# Shaping an antibody against a Pseudomonas CdiI domain protein

An arginine extends from one of the target's helices and meets the backbone of both antibody chains. The target is a CdiI immunity protein domain-containing protein from an unclassified Pseudomonas, and the binder is an antibody Fv. All structures here are computed models, and every binding outcome is a prediction drawn from them.

Target sequence: MLLADECLKRFVLWLVSLPFLSAEVLEDSLQDLGGMDGIIENSYYISAYESLGRALVQENSFQSILEFFRVFKLELSVCPEHLYYFVESIVDWSLARGDQLEELISVAPENYKIFLHRRFSPR

Starting Fv: VH: QVQLQESGPGLVKPSETLSLTCTVSGGTVRKGIWSWIRQPPGKGLEWIGYILLLKITDYNPSLRSRVTISVDTSKNQFSLKLSSVTAADTAVYYCARLEVILGTLSFTLDIWGQGTMVTVSS VL: DIQMTQSPSSLSASVGDRVTITCQASQDIYSYLNWYQQKPGKAPKLLIYDASSLQTGVPSRFSGSGSGTDFTFTISSLQPEDIATYYCQQTLKWPTTFGLGTKVDIK

In silico complex, binder last:
């Protein structure tokens, strides 16, 4: 299990290596929380992951978000709880713009499918 | 194919600032995670820091108060400044690319420059 | 910081010998470990990532294994061009840290 600051640092490095979010947009999303140093100093980890998820959806079509979930195979054992906030944020913002929940869940990594069903499925 | 080349003065006086530049060819400095590593003569490797997204940096705590890494997009370069140097800062300095392994949170240093020797001496 | 202890510090072997180098982390690093080769006067070159994965273009005689705190790097049949110093690197925590190296020579 990584500490919260180690998790965020590694995740930001991983995210910037992908084509779904520009360096500028990622930087702007984190600067609103005081940048990496500000986030760590003030423990704004949940807000940071939520902001990154929002930015990802805002910068990408639904088809691109589906493709993102196909490559999103991160090992949860090192960063388990904070990555759920990122995934939850993506789904929240996708649903808010009218994306289809069923398609989104169908491509999500297996360990997120149950979580997403419980959290977002209508009763 | 990305290639990296260090440049800068090989001799620096104590208390002054060591300043090195790494030129990126075959790619753009705007896309990537760029790192500095040093190796004192006959010793092991020490990670200095990286720069990500032009402005997002992280530094080895042992050097943090003296280190600045920056990017110059017009020259396709990134740079290292190490202030208040002493003889302990004598080393071969390498620039390298930090590559994230997709599907994991792992990373490597997969492309290195050839290295440049910096001697701190009166 | 996570300390990385390599053993041995140096070794000599004959061409064709199996060579084994170990690396021990001061705490559990799961599989977050890389191996590099550095020939004299040259920059390090990545050989193995994530403890056991072979980097593209690296000969199959190189391998790595282990998890947790104890890791092993193996050259199945030593070749003359394998004369180098070999370093492990942990990538779990910042600052990323390296072992002190193992110098491999030919008898």
């Amino acid at each position: 299990m990584l500490l919260a600051d180690e998790c965020l640092k590694r995740f930001v490095l991983w995210l910037v290596s992908l084509p779904f979010l520009s360096a500028e947009v990622l930087e702007d999303s984190l600067q609103d929380l005081g940048g990496m140093d500000g986030i760590i100093e003030n423990s704004y980890y949940i807000s940071a992951y939520e902001s990154l998820g929002r930015a990802l959806v805002q910068e990408n079509s639904f088809q691109s978000i589906l493709e993102f979930f196909r490559v999103f195979k991160l090992e949860l054992s090192v960063c388990p709880e904070h990555l759920y906030y990122f995934v939850e944020s993506i789904v929240d913002w996708s649903l808010a713009r009218g994306d289809q929940l069923e398609e989104l869940i169908s491509v999500a990594p297996e360990n997120y499918k149950i979580f997403l069903h419980r959290r977002f499925s209508p009763r | 194919q990305v290639q990296l080349q260090e440049s800068g003065p090989g001799l620096v006086k104590p208390s002054e600032t060591l300043s090195l530049t790494c030129t990126v060819s075959g790619g753009t400095v705007r896309k990537g995670i760029w790192s500095w590593i040093r190796q004192p003569p006959g010793k092991g490797l020490e990670w200095i820091g990286y720069i990500l997204l032009l402005k997002i940096t992280d530094y080895n705590p042992s050097l943090r108060s003296r280190v600045t890494i920056s990017v110059d997009t017009s020259k396709n370069q990134f740079s290292l400044k190490l202030s208040s140097v002493t003889a302990a800062d004598t080393a071969v300095y390498y620039c390298a690319r930090l590559e994230v392994i997709l599907g994991t949170l792992s990373f490597t240093l997969d492309i290195w420059g050839q290295g440049t020797m910096v001697t701190v001496s009166s | 910081d996570i300390q990385m202890t390599q053993s041995p510090s140096s070794l000599s072997a004959s061409v064709g010998d199996r060579v084994t180098i170990t690396c021990q982390a001061s705490q559990d690093i799961y599989s977050y470990l890389n191996w590099y080769q550095q020939k004299p006067g040259k920059a390090p070159k990545l050989l193995i990532y994530d403890a056991s994965s072979l980097q593209t273009g690296v000969p199959s005689r190189f391998s790595g294994s282990g998890s947790g705190t104890d890791f092993t790097f193996t050259i199945s049949s030593l070749q003359p061009e394998d004369i180098a110093t070999y370093y492990c690197q942990q990538t779990l925590k910042w600052p990323t840290t390296f072992g002190l190296g193992t110098k491999v020579d030919i008898k």

Binder residues carry HC (heavy chain) or LC (light chain), and all others belong to the target. Numbering is sequential along each chain, with no antibody scheme applied.

The arginine is Arg10. Nearby, Leu13, Trp14 and Val16 offer a hydrophobic surface, with acidic Glu24, Glu27 and Asp28 on a neighboring helix. Each candidate is compared with the baseline, the best design so far.

## 1. HC L54R and D58N

These two CDR-H2 mutations are predicted to boost binding. HC Leu54 has no stable contact, whereas arginine forms a salt bridge with Asp28 and a backbone hydrogen bond to Glu27. HC Arg30 also pairs with Glu24. Meanwhile, HC Asn58 only grazes Lys9, giving up the aspartate's salt bridge. Positive charge beside the acidic helix plausibly helps, though neither mutation is tested alone. This candidate becomes the baseline.

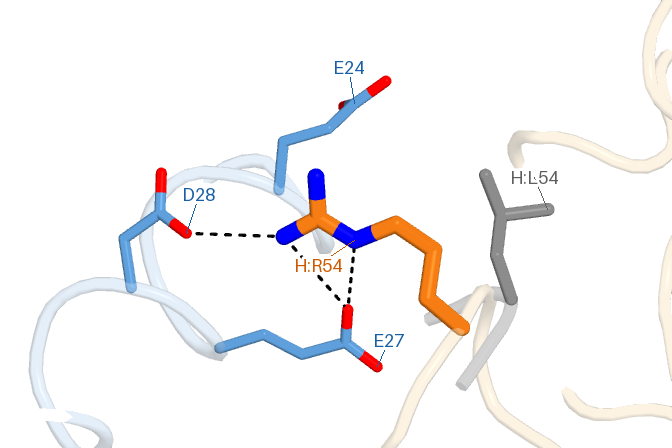
HC L54R beside Glu24, Glu27 and Asp28, with the old side chain gray, the new one orange and target residues blue. Throughout, dashed lines are the polar contacts of just the one model drawn; some don't hold up in repeat predictions, and the text doesn't count them.

## 2. HC R30G, I33L and G103L

Predicted binding diminishes sharply with this trio. Glycine at HC 30 in CDR-H1 removes the Glu24 salt bridge, and HC Leu33 keeps Leu13 but misses Val16, which isoleucine reaches. In CDR-H3, HC Leu103 packs against Glu75, which glycine only brushes. Trading a charge pair for a hydrocarbon beside a carboxylate seems a poor exchange, but the causes cannot be separated. The baseline stays.

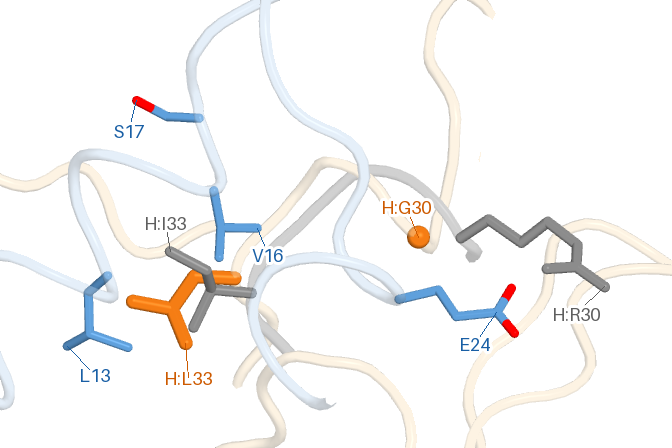
HC I33L and R30G with Leu13, Val16, Ser17 and Glu24.

## 3. LC W94Y

This CDR-L3 mutation is predicted to leave binding about the same. Tryptophan lies against Lys9 and Leu13 and makes a backbone hydrogen bond to Glu6, while tyrosine retains only Leu13. The binder shifts, and new contacts with Leu26 and Glu27 may offset the losses. The baseline keeps tryptophan.

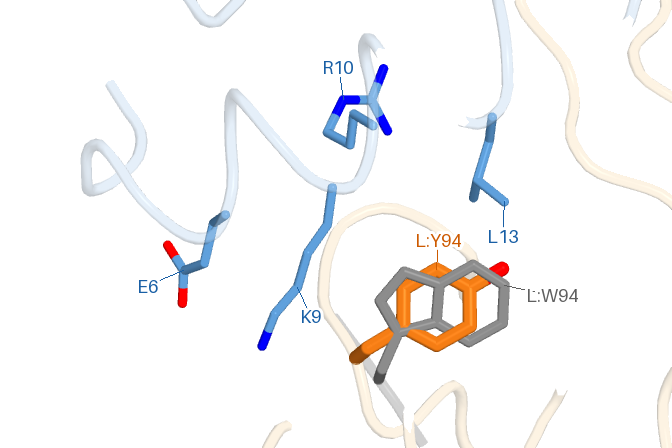
LC W94Y with Glu6, Lys9, Arg10 and Leu13.

## 4. LC Y30F

Removing this CDR-L1 hydroxyl is predicted to diminish binding. Tyrosine hydrogen-bonds to the backbone of Met1, whereas phenylalanine cannot and merely skims Val78. HC Arg54 also loses its backbone bond to Glu27. The hydroxyl probably helps secure this edge of the interface, and tyrosine stays.

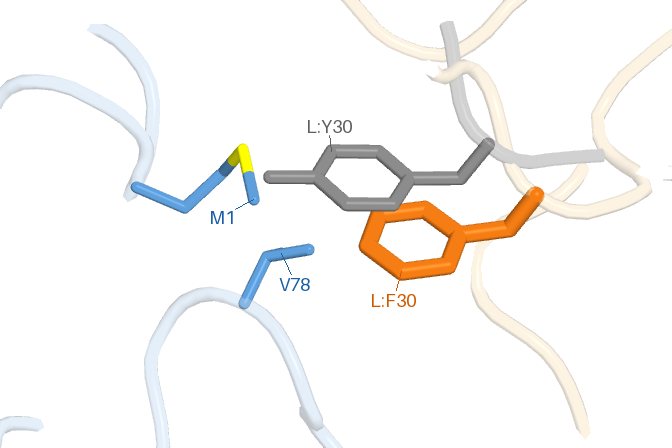
LC Y30F with Met1 and Val78.

## 5. HC L52F and L102W

Together, these mutations are predicted to diminish binding greatly. In CDR-H2, HC Leu52 touches Val16 and Ala23, while phenylalanine spreads across Val12, Leu13, Val16 and Leu26. In CDR-H3, HC Trp102 keeps Leu18 and reaches Val71, but loses leucine's packing and backbone hydrogen bond with Trp14. Either ring may be too bulky to let the loops settle as before. Both leucines remain.

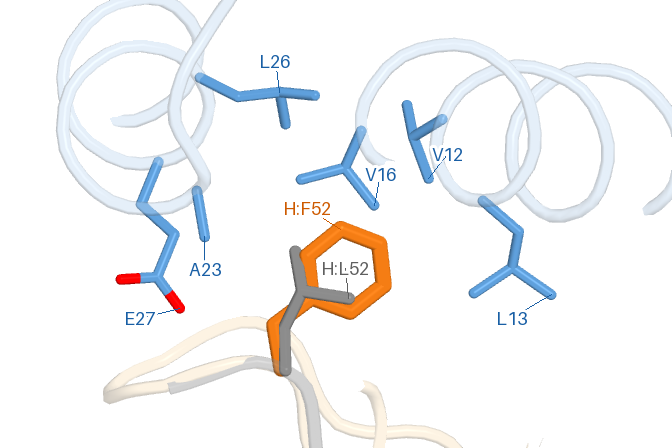
HC L52F with Val12, Leu13, Val16, Ala23, Leu26 and Glu27.

## 6. HC Y50V and G103Y

Here too, the models predict greatly diminished binding. HC Tyr50 in CDR-H2 rests on Leu13, and the shorter valine finds no lasting partner. HC Tyr103 reaches Val71, where glycine only skirts Leu74 and Glu75. Uncovering Leu13, crowding CDR-H3, or both could be responsible. Neither mutation is kept.

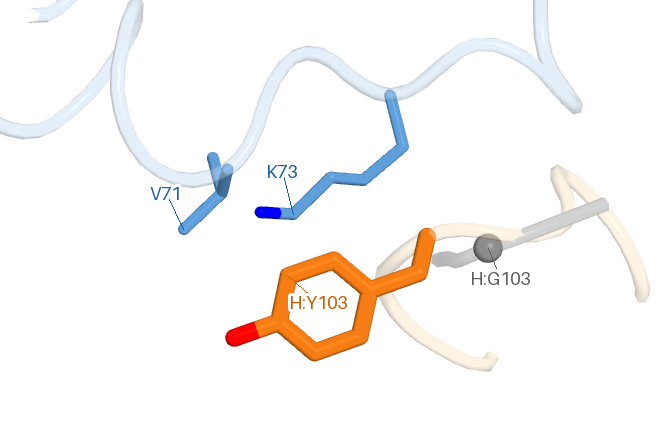
HC G103Y with Val71 and Lys73.

## 7. HC L105G

Deleting this CDR-H3 side chain is predicted to boost binding. Leucine packs against Arg10, Trp14, Leu74 and Leu76, and glycine preserves only the backbone hydrogen bond to Arg10. Elsewhere, HC Asn58 gains packing and a hydrogen bond with Lys9, but other contacts with Trp14, Val16 and Glu27 disappear.

The contacts alone do not explain the improvement. Glycine may relieve crowding or allow a more comfortable backbone conformation. This candidate becomes the baseline.

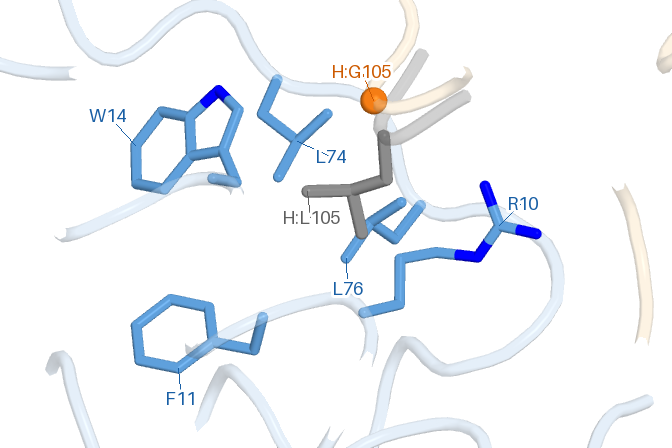
HC L105G with Arg10, Phe11, Trp14, Leu74 and Leu76.

## 8. HC L52S

Serine here is predicted to diminish binding severely. Leucine packs against Val16, but with serine no reliable binding arrangement emerges, so there are no new contacts to interpret. A small polar side chain probably leaves this hydrophobic patch poorly covered. The baseline retains leucine.

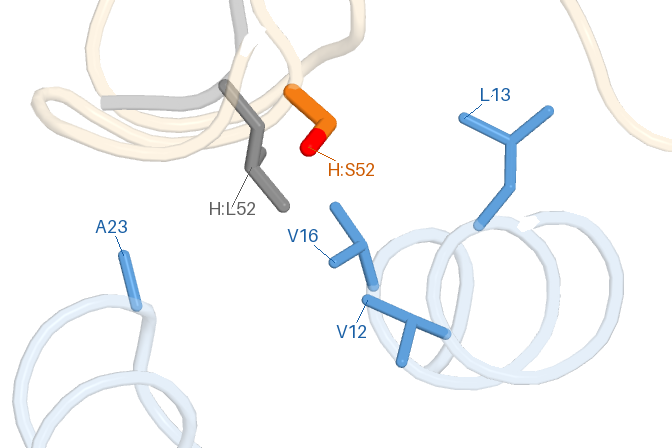
HC L52S with Val12, Leu13, Val16 and Ala23.

## 9. HC L53V and LC Y32L

Binding is predicted to diminish with this pair. HC Leu53 in CDR-H2 spans Ala23, Glu24 and Glu27, while valine reaches only Ala23. LC Tyr32 in CDR-L1 lies against Arg10, as aromatic rings often do with arginine, but leucine hardly meets it. HC Leu102 also loses its backbone bond to Trp14. Lost reach at either position could matter, and the baseline stands.

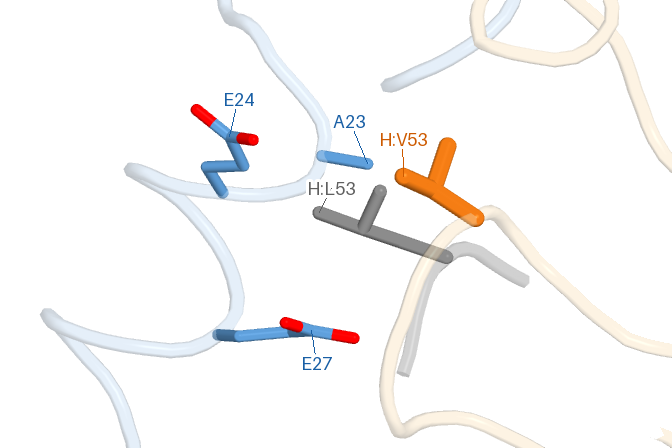
HC L53V with Ala23, Glu24 and Glu27.

## 10. HC I33F and N58D, with LC T91Y

This combination is predicted to diminish binding substantially. HC Phe33 adds Val16 and Ser17 to isoleucine's contact with Leu13. HC Asp58 replaces asparagine's hydrogen bond to Lys9 with a salt bridge, and LC Tyr91 in CDR-L3 keeps threonine's backbone bond to Arg10. These favorable-looking contacts do not account for the result, though the added rings might strain the fit. The baseline is unchanged.

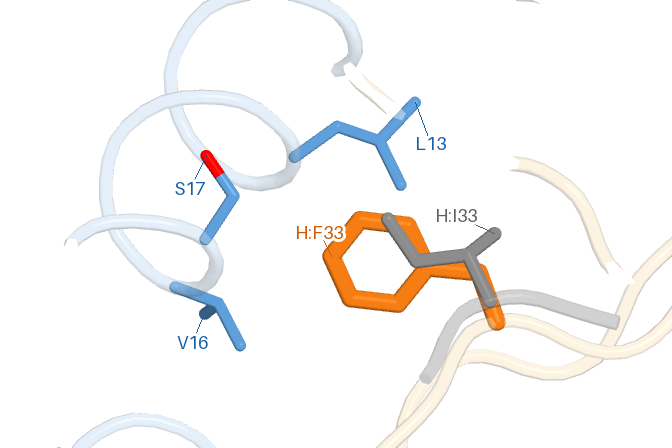
HC I33F with Leu13, Val16 and Ser17.

## 11. HC F107Q

The prediction for this CDR-H3 mutation is diminished binding. Phenylalanine has no persistent target contact, while glutamine touches Leu13, and HC Leu53 loses Glu24. The ring may support the loop from within the antibody, or a polar amide may suit Leu13 poorly. Phenylalanine stays.

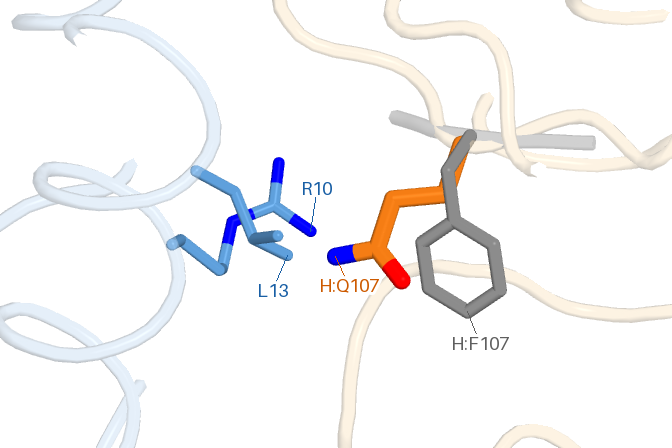
HC F107Q with Arg10 and Leu13.

## 12. HC Y50F and LC T91M

These mutations are predicted to diminish binding. HC Phe50 keeps tyrosine's contact with Leu13 and adds Met36, and LC Met91 preserves the backbone bond to Arg10. However, HC Asn58 loses its hold on Lys9. Each mutation removes a hydroxyl that might help position neighboring residues, but their effects are not isolated. Neither enters the baseline.

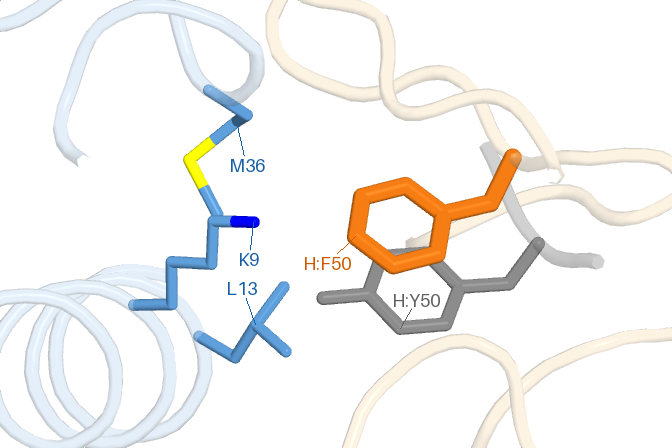
HC Y50F with Lys9, Leu13 and Met36.

## 13. HC K55S and G103S, with LC K93I

A boost in binding is predicted for this set. In CDR-H2, HC Ser55 keeps lysine's packing and backbone bond with Glu27 and adds another hydrogen bond to it. HC Ser103, like glycine, barely meets the target. In CDR-L3, LC Ile93 retains lysine's contact with Leu2 but drops Glu6, which LC Trp94 now engages. HC Asn58 loses its hydrogen bond to Lys9.

A hydroxyl suits a carboxylate and isoleucine suits leucine, so either pairing may contribute. All three mutations enter the baseline.

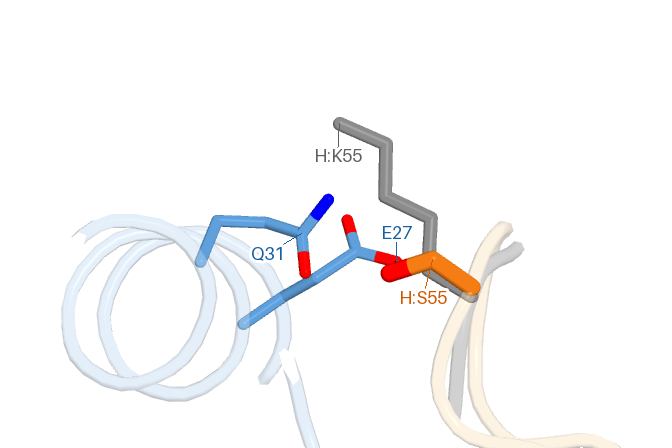
HC K55S with Glu27 and Gln31.

## 14. HC S55V, L102I and S106R

These mutations are predicted to diminish binding markedly. HC Val55 loses all of serine's contacts with Glu27 and only brushes Gly34. HC Ile102 keeps leucine's contacts and adds packing on Trp14. In CDR-H3, HC Arg106 finds no stable partner, where serine grazes Arg10. The binder shifts, and HC Arg54 loses its backbone bond to Glu27. A loosened grip on Glu27 or repulsion near Arg10 could be responsible. The baseline holds.

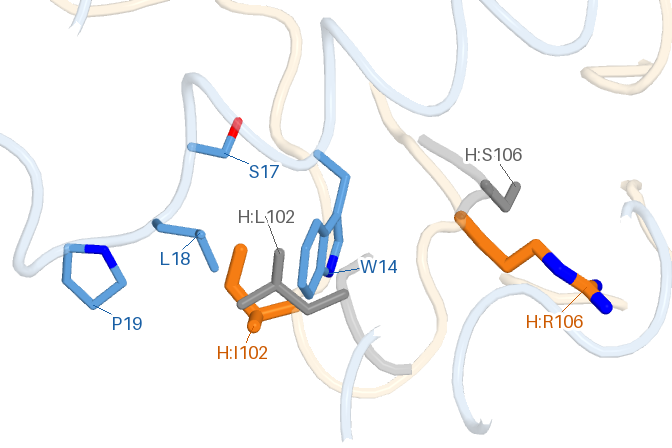
HC L102I and S106R with Trp14, Ser17, Leu18 and Pro19, with the old binder overlaid on the new pose.

## The resulting design

Candidate 13 is the best overall, carrying HC L54R, K55S, D58N, G103S and L105G, plus LC K93I. It is predicted to bind far better than the starting Fv, and its interface is modeled with confidence.

Final Fv: VH: QVQLQESGPGLVKPSETLSLTCTVSGGTVRKGIWSWIRQPPGKGLEWIGYILLRSITNYNPSLRSRVTISVDTSKNQFSLKLSSVTAADTAVYYCARLEVILSTGSFTLDIWGQGTMVTVSS VL: DIQMTQSPSSLSASVGDRVTITCQASQDIYSYLNWYQQKPGKAPKLLIYDASSLQTGVPSRFSGSGSGTDFTFTISSLQPEDIATYYCQQTLIWPTTFGLGTKVDIK

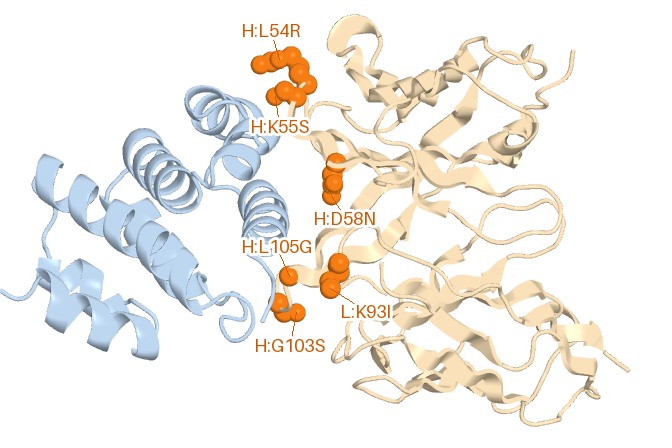
The whole final complex, with the target pale blue, the binder pale orange and side chains that differ from the start as orange spheres.

## What this target wants

On the hydrophobic helix, the predictions favor HC Ile33 and Tyr50 against Leu13, HC Leu52 against Val16, and HC Val100 and Leu102 around Trp14 and Leu18. Along the acidic helix, they favor positive charge from HC Arg30 and Arg54, the reach of HC Leu53, and a small hydrogen-bonding side chain at HC 55. In the final model, both HC Arg54 and Ser55 engage Glu27.

Arg10 is held by the backbones of HC Gly105, LC Thr91 and LC Leu92, with LC Tyr32 alongside. Nearby, the favored design places HC Asn58 and LC Trp94 against Lys9 and LC Ile93 against Leu2.

Single mutations argue against serine at HC 52, leucine at HC 105, glutamine at HC 107 and losing the LC Tyr30 hydroxyl. Combined mutations suggest, less firmly, avoiding extra bulk at HC 33, 52, 102 and 103 or LC 91. The predictions favor a well-matched fit, and a side chain that touches more of the target does not necessarily provide one.